# Reading a Nanobody Interface, One Substitution at a Time

## The surface the binder covers

The target is a phosphonate transporter sequence from Pseudomonadota, possibly one domain of the full protein. The face in question combines three kinds of surface. Helical residues Ile4, Ala7, Leu8 and Thr10 offer a largely greasy patch. Glu14, Gln15 and Ser18, also helical, are more polar. Strand residues Ile85, Lys100, Arg102, Leu115, Ile116 and Leu117 mix aliphatic side chains with positive charge. Loop residues, among them Leu11, Thr12, Leu19, Asp20 and Phe21, complete the site.

Target sequence: MQNISHALETLTNEQLNSLDFGVIGFDDEGMVKVYNAYESKVAGLSLESVIDADLFNSVAPCMNNFMVAQKIEDAIDESSELDEIMDYVLTLKMKPTRVKLRLLSSTQLTYSYVLILRS

The binder is a nanobody, a single antibody domain that reaches its target mainly through three loops, CDR1, CDR2 and CDR3. Residues are numbered sequentially along each chain, not by an antibody scheme.

Starting binder sequence: QVQLQESGGGLVQPGGSLRLSCAASGLTFIINLMSWYRQAPGKERELVATTINKSPTAQYADSVKGRFTISRDNAKNTVSLQMNSLKPEDTAVYYCNLYILDLLNPAEYWGQGTQVTVSS

The two are predicted to dock like this:
Amino acid sequence: MQNISHALETLTNEQLNSLDFGVIGFDDEGMVKVYNAYESKVAGLSLESVIDADLFNSVAPCMNNFMVAQKIEDAIDESSELDEIMDYVLTLKMKPTRVKLRLLSSTQLTYSYVLILRS
Amino acid sequence: QVQLQESGGGLVQPGGSLRLSCAASGLTFIINLMSWYRQAPGKERELVATTINKSPTAQYADSVKGRFTISRDNAKNTVSLQMNSLKPEDTAVYYCNLYILDLLNPAEYWGQGTQVTVSS
Repeated sequence: MQNISHALETLTNEQLNSLDFGVIGFDDEGMVKVYNAYESKVAGLSLESVIDADLFNSVAPCMNNFMVAQKIEDAIDESSELDEIMDYVLTLKMKPTRVKLRLLSSTQLTYSYVLILRS
Repeated sequence: QVQLQESGGGLVQPGGSLRLSCAASGLTFIINLMSWYRQAPGKERELVATTINKSPTAQYADSVKGRFTISRDNAKNTVSLQMNSLKPEDTAVYYCNLYILDLLNPAEYWGQGTQVTVSS
């Protein structure tokens, strides 16, 4: 199992919900397909409201920029591999929160992922 | 240093049972997967069953559901695979796998493998 996103794709939804970091998976159109309980709780958004919603235009517009959304979209468009960790400030729910993001995209994955570690 | 120790493989007749065991040493309190994989000659390695130390839920390959049961002892960092109703197609080398689910520094460890042979 070569990277963390391959490991995550082996998990059931219940197992994903046991993690202590946020997991957002989305298709090539940017529609959310994976949203674990940790992220739902800390972001204050229900699974029902987020699944099949546009990640960068509706769910997390604070990530719709050159540093996050454009990087992932470029990797998808170029069929290239992306695995990058960055410091970031999320502004979801009106409070700036320092996080580490891990951005993942690969032709060998079902979805692209944004993983969110809150200190 | 994390190390995996496997045991329990062997030769068994169709319909028989075996129990595999894998113990992880050097593991700290961190979210992890402990899994069994298998590889038959000429085939790619495949996931058989997986556990996570934060949930009682296990995942199984379709080909083993109802016949194999994975169990985990978090206090001892040990995973077992009870294999019942064994078939010749279950013949493979079985590998214990430990995956550290750390967002920043994931890591993967493999056991050396144990042979399971199901034959008349």

In the starting model, CDR3 does much of the work: Leu103 and Leu104 meet the strands, while Tyr99, Leu101 and Pro106 reach Ile4. CDR2 covers Glu14, Gln15, Thr10 and Thr12, and CDR1 touches Leu11, Leu19 and Asp20. All structures and outcomes here are computed from interface scores; none has been measured in an experiment.

Each candidate below changes the parent sequence, meaning the best design so far. A candidate that improves on it becomes the new parent. Try to answer each question before reading on.

## CDR3 on the strands, CDR1 at the edge

How does predicted affinity change when the first candidate combines Leu33Phe in CDR1, Thr57Val in CDR2, and Asp102Glu and Leu103Asn in CDR3?

Result: Predicted affinity falls sharply, and the parent sequence stays. In the parent, binder Leu103 lies against target Phe21, Arg102, Leu115, Ile116 and Leu117, and its backbone hydrogen-bonds to Arg102. Leu33 touches Leu11, Thr57 hydrogen-bonds to Glu14, and Asp102 only grazes Ile4. The candidate gives no reliable pose, so its new contacts cannot be read. Polar Asn103 probably suits the greasy strand surface poorly, but the four substitutions are not separated.

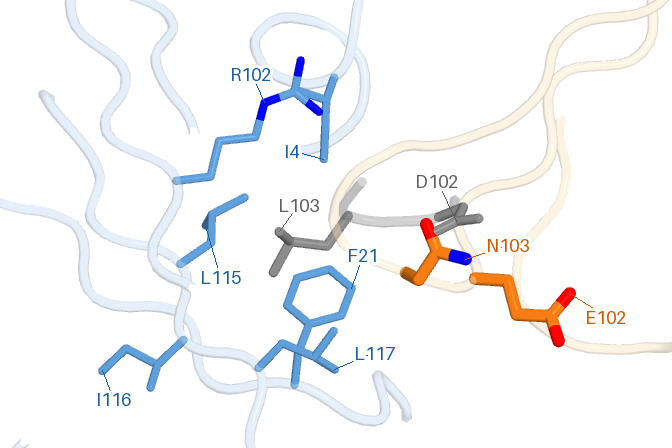
Close-up of Leu103Asn and Asp102Glu near target Ile4, Phe21, Arg102, Leu115, Ile116 and Leu117, with the old side chains gray, the new ones orange and the target residues blue. The close-ups each come from a single predicted structure, whose polar contacts are dashed; a bond that most other predictions lack is treated as absent in the text.

If Leu103Tyr and Leu104Val, neighbors in CDR3, went into the binder together, would the complex be more or less stable?

Result: Much less stable, by prediction, so the parent sequence is unchanged. Leu103 has the strand contacts just described, and Leu104 sits beside them on target Ile85, Lys100 and Leu117. With both replaced, the model does not settle on a dependable pose. Tyrosine is bulkier than leucine and valine is smaller, so a mismatch in size is a plausible cause. Which substitution matters more remains open.

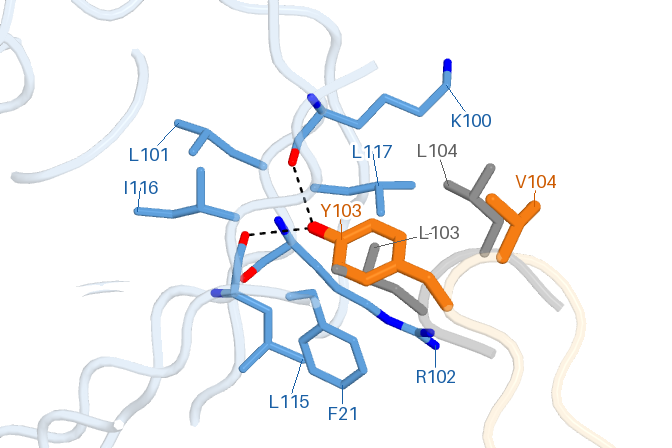
Close-up of Leu103Tyr and Leu104Val with target Phe21, Lys100, Leu101, Arg102, Leu115, Ile116 and Leu117.

Could Ile31Pro, a single substitution in CDR1, be a favorable change for binding the target?

Result: No, it is strongly unfavorable in the prediction, and the parent sequence is kept. Ile31 rests on target Leu19 and Asp20 at the edge of the site. The proline version yields no trustworthy pose. Proline restricts the backbone, which may disturb this loop. Because the substitution is made alone, the loss belongs to it, at least in this parent.

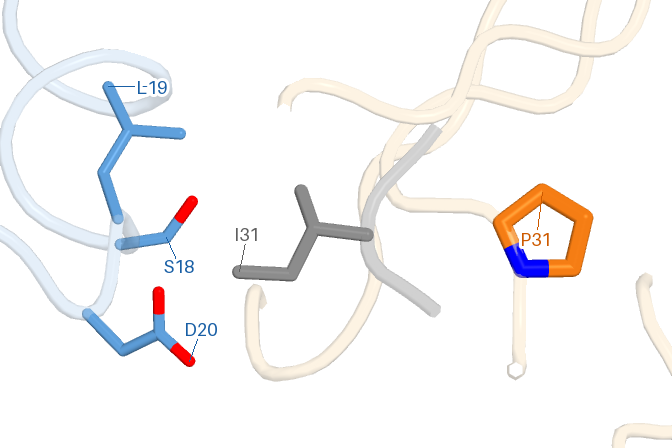
Close-up of Ile31Pro with target Ser18, Leu19 and Asp20.

## CDR2 and CDR3 along the helical face

Is there any predicted binding penalty from pairing Ile52Ala in CDR2 with Tyr99Phe in CDR3?

Result: Yes, a plain one, and the parent sequence stays. Ala52 still touches target Gln15, as Ile52 does, but it is a smaller side chain. Phe99 keeps Ile4 and Ala7 and adds Asn3, yet it loses the hydrogen bond that Tyr99 makes to the backbone of Ile4. That loss is a likely contributor, since phenylalanine has no hydroxyl group. Some contacts shift elsewhere too: Leu101 gains Leu11 and Leu19, while Leu47 loses Thr10. The pair cannot be split.

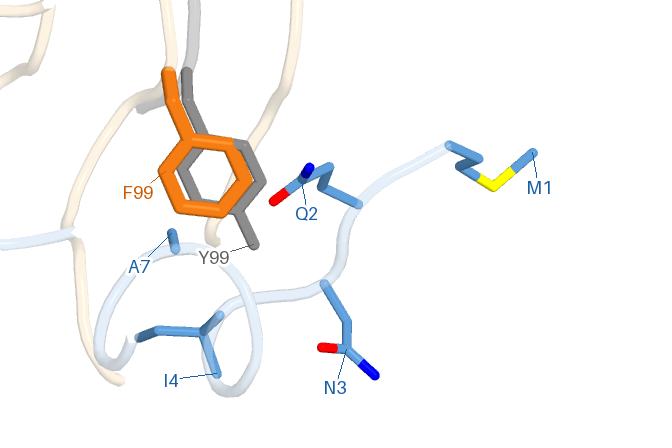
Close-up of Tyr99Phe with target Met1, Gln2, Asn3, Ile4 and Ala7.

What happens to predicted affinity with Leu33Val alone, in CDR1?

Result: Predicted affinity rises plainly, and this candidate becomes the parent sequence. Leu33 touches target Leu11, and Val33 touches the same residue. The listed contacts therefore do not explain the gain. A slightly smaller greasy side chain may simply fit better here, but that is an inference. The credit does belong to this substitution, because nothing else changes.

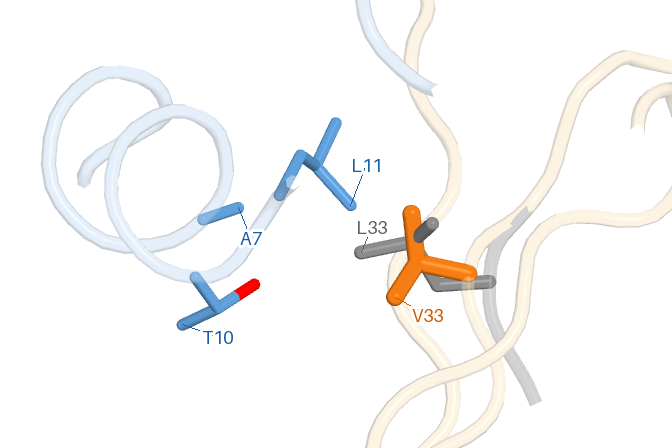
Close-up of Leu33Val with target Ala7, Thr10 and Leu11.

Would the complex be more or less stable with Ile31Leu in CDR1, Ser55Tyr in CDR2, and Leu101Gln and Leu103Asn in CDR3?

Result: Much less stable, according to the model, and the parent sequence remains. Before the change, Ile31 meets target Leu19 and Asp20, Ser55 lightly brushes Glu14, Gln15 and Ser18, Leu101 contacts Ile4, and Leu103 holds the strand patch. Afterward no interface can be assigned with confidence. Two greasy CDR3 side chains become polar amides, a likely poor match for aliphatic neighbors. The individual shares of the loss are unknown.

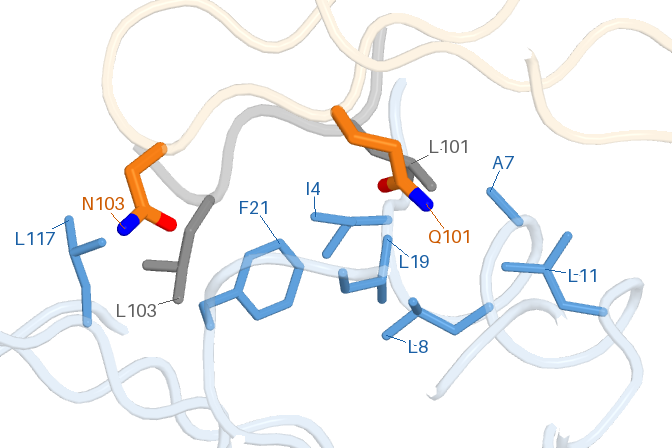
Close-up of Leu103Asn and Leu101Gln, laid onto the earlier design's pose, with target Ile4, Ala7, Leu8, Leu11, Leu19, Phe21 and Leu117.

Are Gln59Asn in CDR2 and Glu108Asn near the end of CDR3 together a favorable change?

Result: Yes, favorable by a plain margin in the prediction, and the pair enters the parent sequence. In this parent, Gln59 touches only target Thr12. Asn59 keeps that contact and adds a side-chain hydrogen bond to the backbone of Thr10, which may help. Position 108 merely grazes the first residues of the target before and after. Meanwhile, Thr57 loses its hydrogen bond to Glu14. The gain comes from the pair, not demonstrably from Asn59.

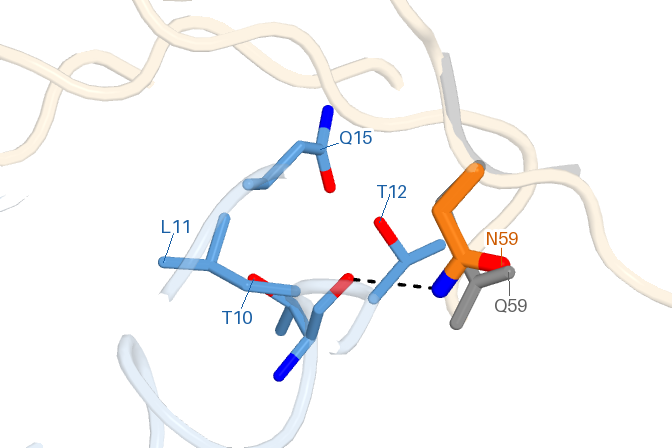
Close-up of Gln59Asn with target Thr10, Leu11, Thr12 and Gln15.

Does Thr57Asp, alone in CDR2, carry any predicted binding penalty?

Result: None, and no bonus either; the candidate scores about level, so the parent sequence is retained. Thr57 touches target Glu14, and its backbone hydrogen-bonds to Gln15. Asp57 keeps both and adds a hydrogen bond to Thr12. It also places a negative charge near negatively charged Glu14, which may offset the new bond.

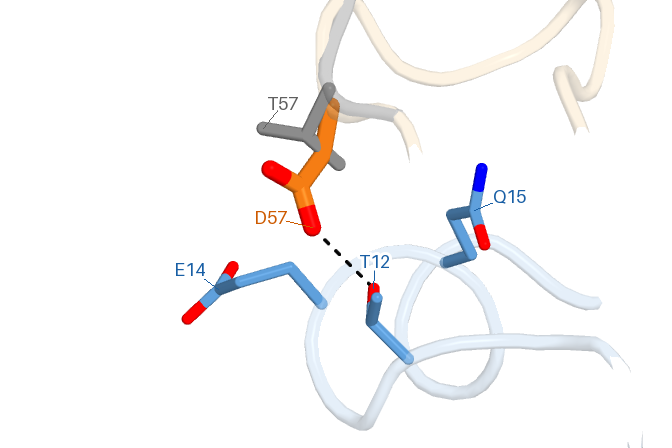
Close-up of Thr57Asp with target Thr12, Glu14 and Gln15.

How does predicted affinity respond to Val33Leu in CDR1, Asn59Gln in CDR2, and Leu101Phe and Asn108Glu in CDR3?

Result: It falls sharply, leaving the parent sequence in place. Phe101 actually spreads further than Leu101, adding target Ala7, Leu11 and Leu19 to Ile4 and Leu8. On the other side of the balance, Gln59 loses the hydrogen bond to the backbone of Thr10, and the backbones of Thr50 and Thr57 lose theirs to Gln15. Fewer polar anchors may explain part of the drop. Leu33 still meets Leu11, and Glu108 still grazes Gln2. The contacts alone do not identify a culprit.

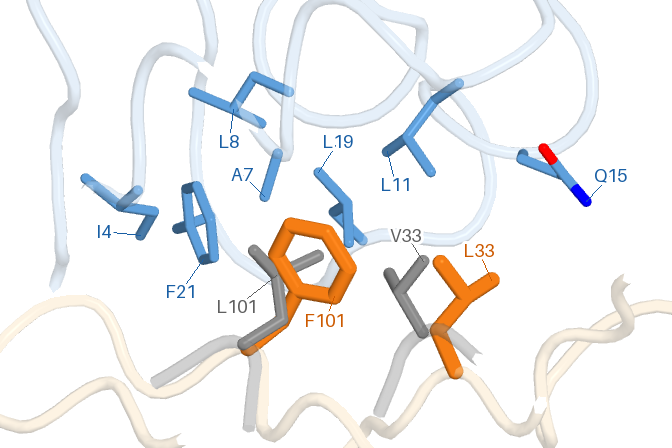
Close-up of Leu101Phe and Val33Leu with target Ile4, Ala7, Leu8, Leu11, Gln15, Leu19 and Phe21.

## CDR1 beside the center of CDR3

Would the complex be more or less stable with Ile30Ser, Ile31Pro and Val33Ser in CDR1 and Leu101Phe in CDR3?

Result: More stable, plainly so in the prediction, and all four substitutions join the parent sequence. Phe101 now reaches target Ile4, Ala7, Leu8, Leu11, Leu19 and Phe21, where Leu101 meets only Ile4 and Leu8. A large aromatic side chain suits this greasy area, a likely contribution. Pro31 keeps contact with Leu19 and Asp20, Ser33 only skims Leu11, and position 30 has no steady contact. Ile31Pro fails alone in the starting sequence, so its effect seems to depend on its surroundings.

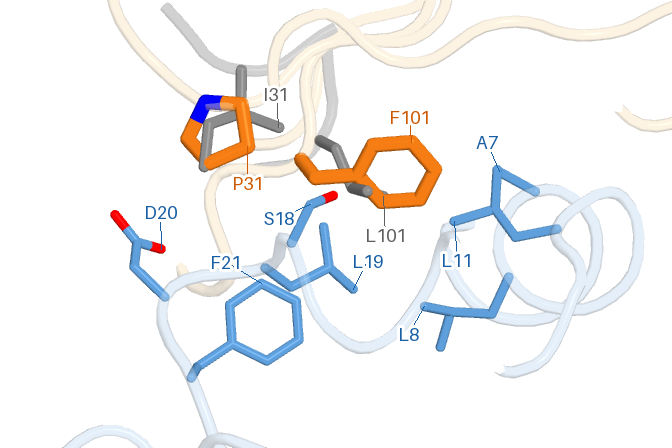
Close-up of Leu101Phe and Ile31Pro with target Ala7, Leu8, Leu11, Ser18, Leu19, Asp20 and Phe21.

Could Thr50Leu in CDR2 with Pro106Tyr in CDR3 be a favorable change?

Result: No, strongly unfavorable as modeled, and the parent sequence stays. Thr50 contributes a backbone hydrogen bond to target Gln15, while Pro106 touches Ile4. The candidate's pose is too uncertain to show what replaces them. Tyrosine is much larger than proline and may crowd its site, though Thr50Leu could equally be involved.

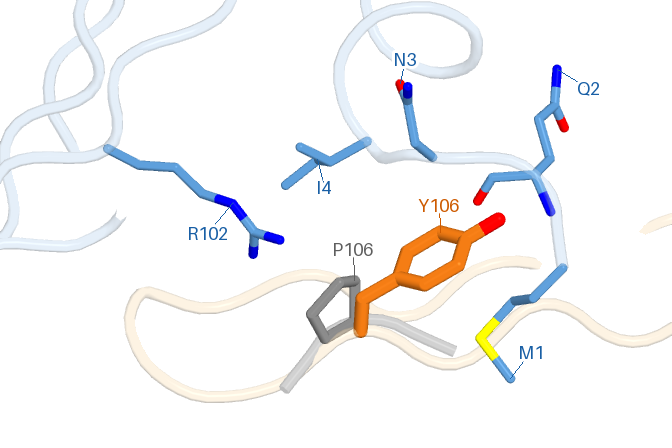
Close-up of Pro106Tyr, laid onto the earlier design's pose, with target Met1, Gln2, Asn3, Ile4 and Arg102.

Is there a predicted binding penalty from Ile52Leu in CDR2 together with Phe101Leu in CDR3?

Result: Yes, a large one, so the parent sequence is kept. Ile52 contacts target Gln15, and Phe101 covers its six greasy neighbors. No pose emerges that can be relied on. Returning position 101 to leucine gives up aromatic bulk, which may cost contact, but earlier parents tolerate Leu101. The combination, rather than either part, is what fails here.

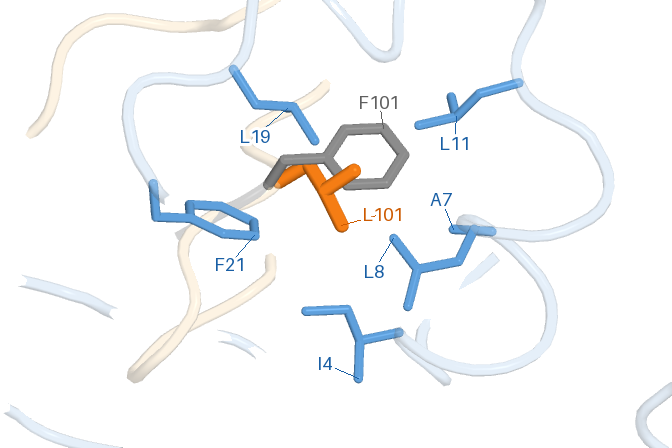
Close-up of Phe101Leu with target Ile4, Ala7, Leu8, Leu11, Leu19 and Phe21.

What is the change in predicted affinity from Thr51Asn and Thr57Gln in CDR2 with Leu103Tyr and Asn108Tyr in CDR3?

Result: Predicted affinity falls sharply, and the parent sequence holds. Leu103 again has the most to lose: contacts with target Phe21, Arg102, Leu115, Ile116 and Leu117, plus its backbone hydrogen bond to Arg102. Thr57 touches Glu14 and bonds to Gln15 through its backbone, whereas Thr51 and Asn108 make only glancing contacts. The new arrangement is unresolved. Tyrosine's size at 103 is a plausible problem, but not an isolated one.

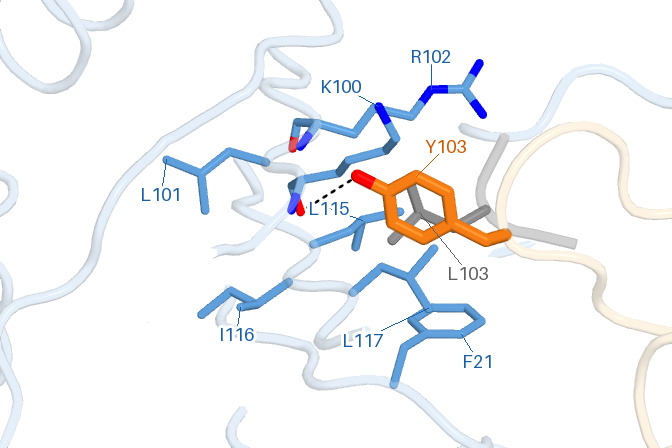
Close-up of Leu103Tyr with target Phe21, Lys100, Leu101, Arg102, Leu115, Ile116 and Leu117.

## CDR2 beside Glu14 and Gln15

If Phe29Asp in CDR1, Ile52Met and Thr57Asp in CDR2, and Asn108Ser in CDR3 went in together, would the complex be more or less stable?

Result: More stable, by a plain predicted margin, and the set becomes part of the parent sequence. Met52 keeps target Gln15 and adds Leu11, a reasonable partner for a longer greasy side chain. Asp57 gains a hydrogen bond to Thr12 while holding its other contacts. Position 29 has no steady contact, and Ser108 has none either. Pro31 loses Leu19 and Phe101 loses Phe21. Thr57Asp is neutral when tried alone in an earlier parent, so it may not drive the gain.

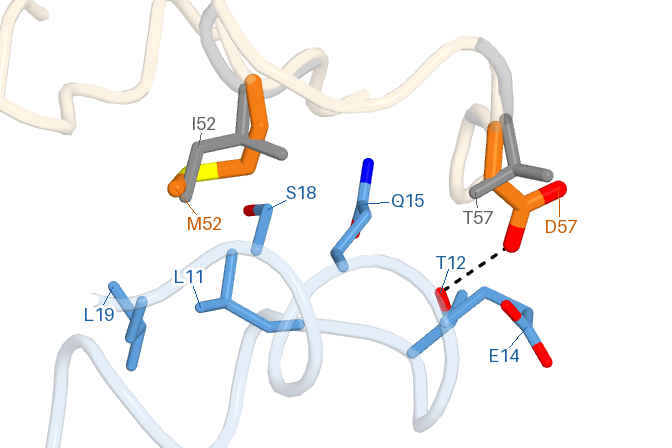
Close-up of Ile52Met and Thr57Asp with target Leu11, Thr12, Glu14, Gln15, Ser18 and Leu19.

Is Asp57Arg, a reversal of charge in CDR2, a favorable change?

Result: Neutral in the prediction, neither favorable nor harmful, and the parent sequence stays. Arg57 forms a salt bridge with target Glu14, as opposite charges can, and its backbone still hydrogen-bonds to Gln15. It gives up the hydrogen bond from Asp57 to Thr12. One polar contact replacing another may explain the balance.

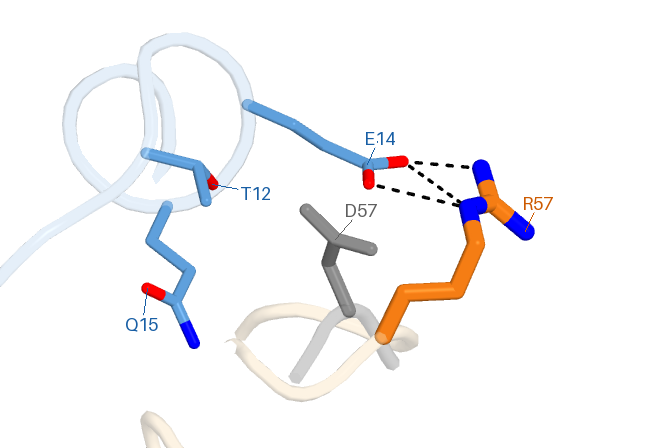
Close-up of Asp57Arg with target Thr12, Glu14 and Gln15.

Does Asp57Tyr, at the same position, bring any predicted binding penalty?

Result: None, and no bonus; it scores about the same, and the parent sequence is retained. Tyr57 still touches target Glu14, and its backbone bond to Gln15 survives. The hydrogen bond to Thr12 disappears. Contact from the larger aromatic ring may compensate, since this position evidently accepts quite different side chains.

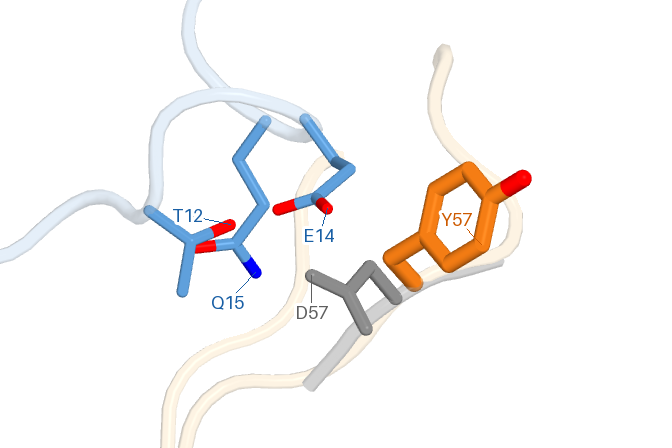
Close-up of Asp57Tyr with target Thr12, Glu14 and Gln15.

## CDR2 and CDR3 changed together

How does predicted affinity change with Thr50Trp and Met52Ile in CDR2 plus Phe101Ile and Leu104Met in CDR3?

Result: It falls plainly, and the parent sequence remains. Trp50 gains target Met1 and Thr10 and hydrogen-bonds to Gln15. But Ile52 loses Leu11, Met104 loses Leu117, and Ile101 keeps Leu19 and gains Phe21 while losing Ile4, Ala7, Leu8 and Leu11. Asp57 also loses its hydrogen bonds to Thr12 and Gln15. Reduced greasy contact around position 101 is a likely factor, though the four effects remain entangled.

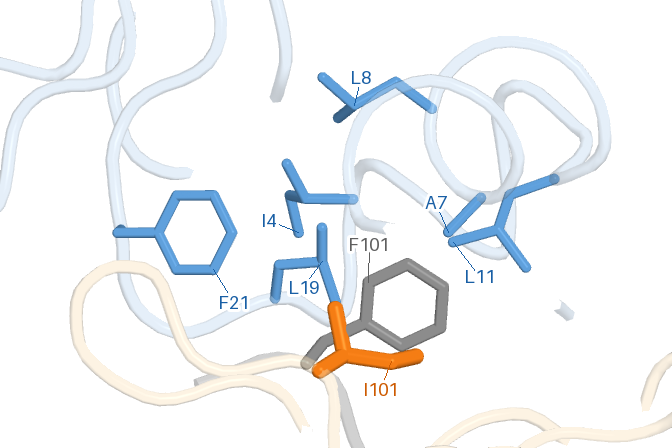
Close-up of Phe101Ile with target Ile4, Ala7, Leu8, Leu11, Leu19 and Phe21.

Would the complex be more or less stable with Phe101Leu, Asp102Glu, Leu103Asp and Pro106Thr, all in CDR3?

Result: Much less stable in the prediction, so the parent sequence stands. Phe101 and Leu103 supply broad greasy contact, Pro106 touches target Ile4, and Asp102 barely reaches it. The altered loop has no dependable pose. A charged aspartate is likely to be a poor substitute for leucine on the aliphatic strand patch, but the other three substitutions may contribute.

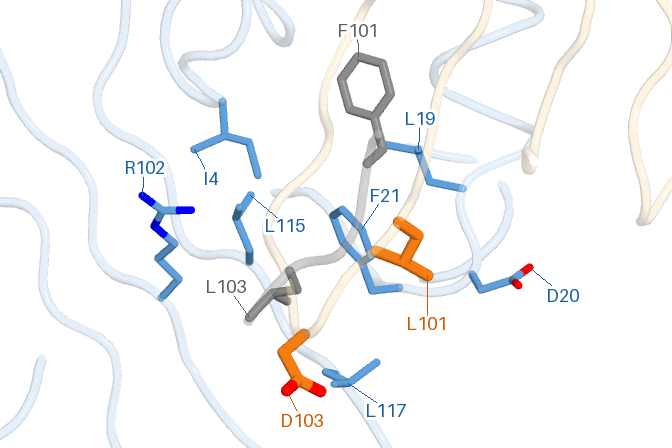
Close-up of Phe101Leu and Leu103Asp with target Ile4, Leu19, Asp20, Phe21, Arg102, Leu115 and Leu117.

The overall best is therefore the parent sequence carrying Phe29Asp, Ile30Ser, Ile31Pro, Leu33Ser, Ile52Met, Thr57Asp, Gln59Asn, Leu101Phe and Glu108Ser relative to the start. It is predicted to be far better than the starting design, with a confidently modeled interface.

Final binder sequence: QVQLQESGGGLVQPGGSLRLSCAASGLTDSPNSMSWYRQAPGKERELVATTMNKSPDANYADSVKGRFTISRDNAKNTVSLQMNSLKPEDTAVYYCNLYIFDLLNPASYWGQGTQVTVSS

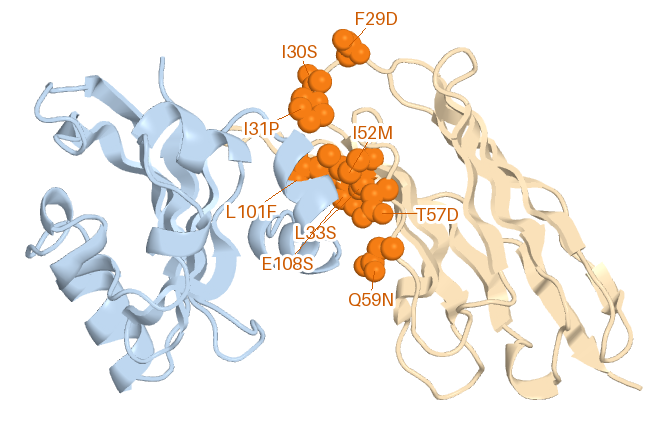
The whole final complex, with the target pale blue, the binder pale orange, and the side chains that differ from the start shown as orange spheres.

## What this target wants from a binder

The predictions favor a greasy CDR3 core. Leucine at 103 covers Phe21, Arg102 and the Leu115 to Leu117 strand; every candidate with asparagine, tyrosine or aspartate there does much worse, though always alongside other changes. Leucine at 104 also looks worth keeping, with the same caution.

At 101, phenylalanine offers the broadest contact with Ile4, Ala7, Leu8, Leu11 and Leu19. It appears in both a successful and a failed combination, so it helps only in a suitable setting. Tyrosine at 99 can bond to the backbone of Ile4, and compact proline at 106 is the safer choice on the present evidence.

In CDR2, a medium-length greasy side chain at 52, methionine in the best design, suits Leu11 and Gln15. Asparagine at 59 can bond to the backbone of Thr10. Position 57 is forgiving: aspartate, arginine and tyrosine score alike in the final setting. In CDR1, a small side chain at 33 seems favored, while proline at 31 depends on context.

What to avoid, as far as these predictions go, is polarity or extra bulk at 103, and any assumption that more contacts alone mean stronger binding.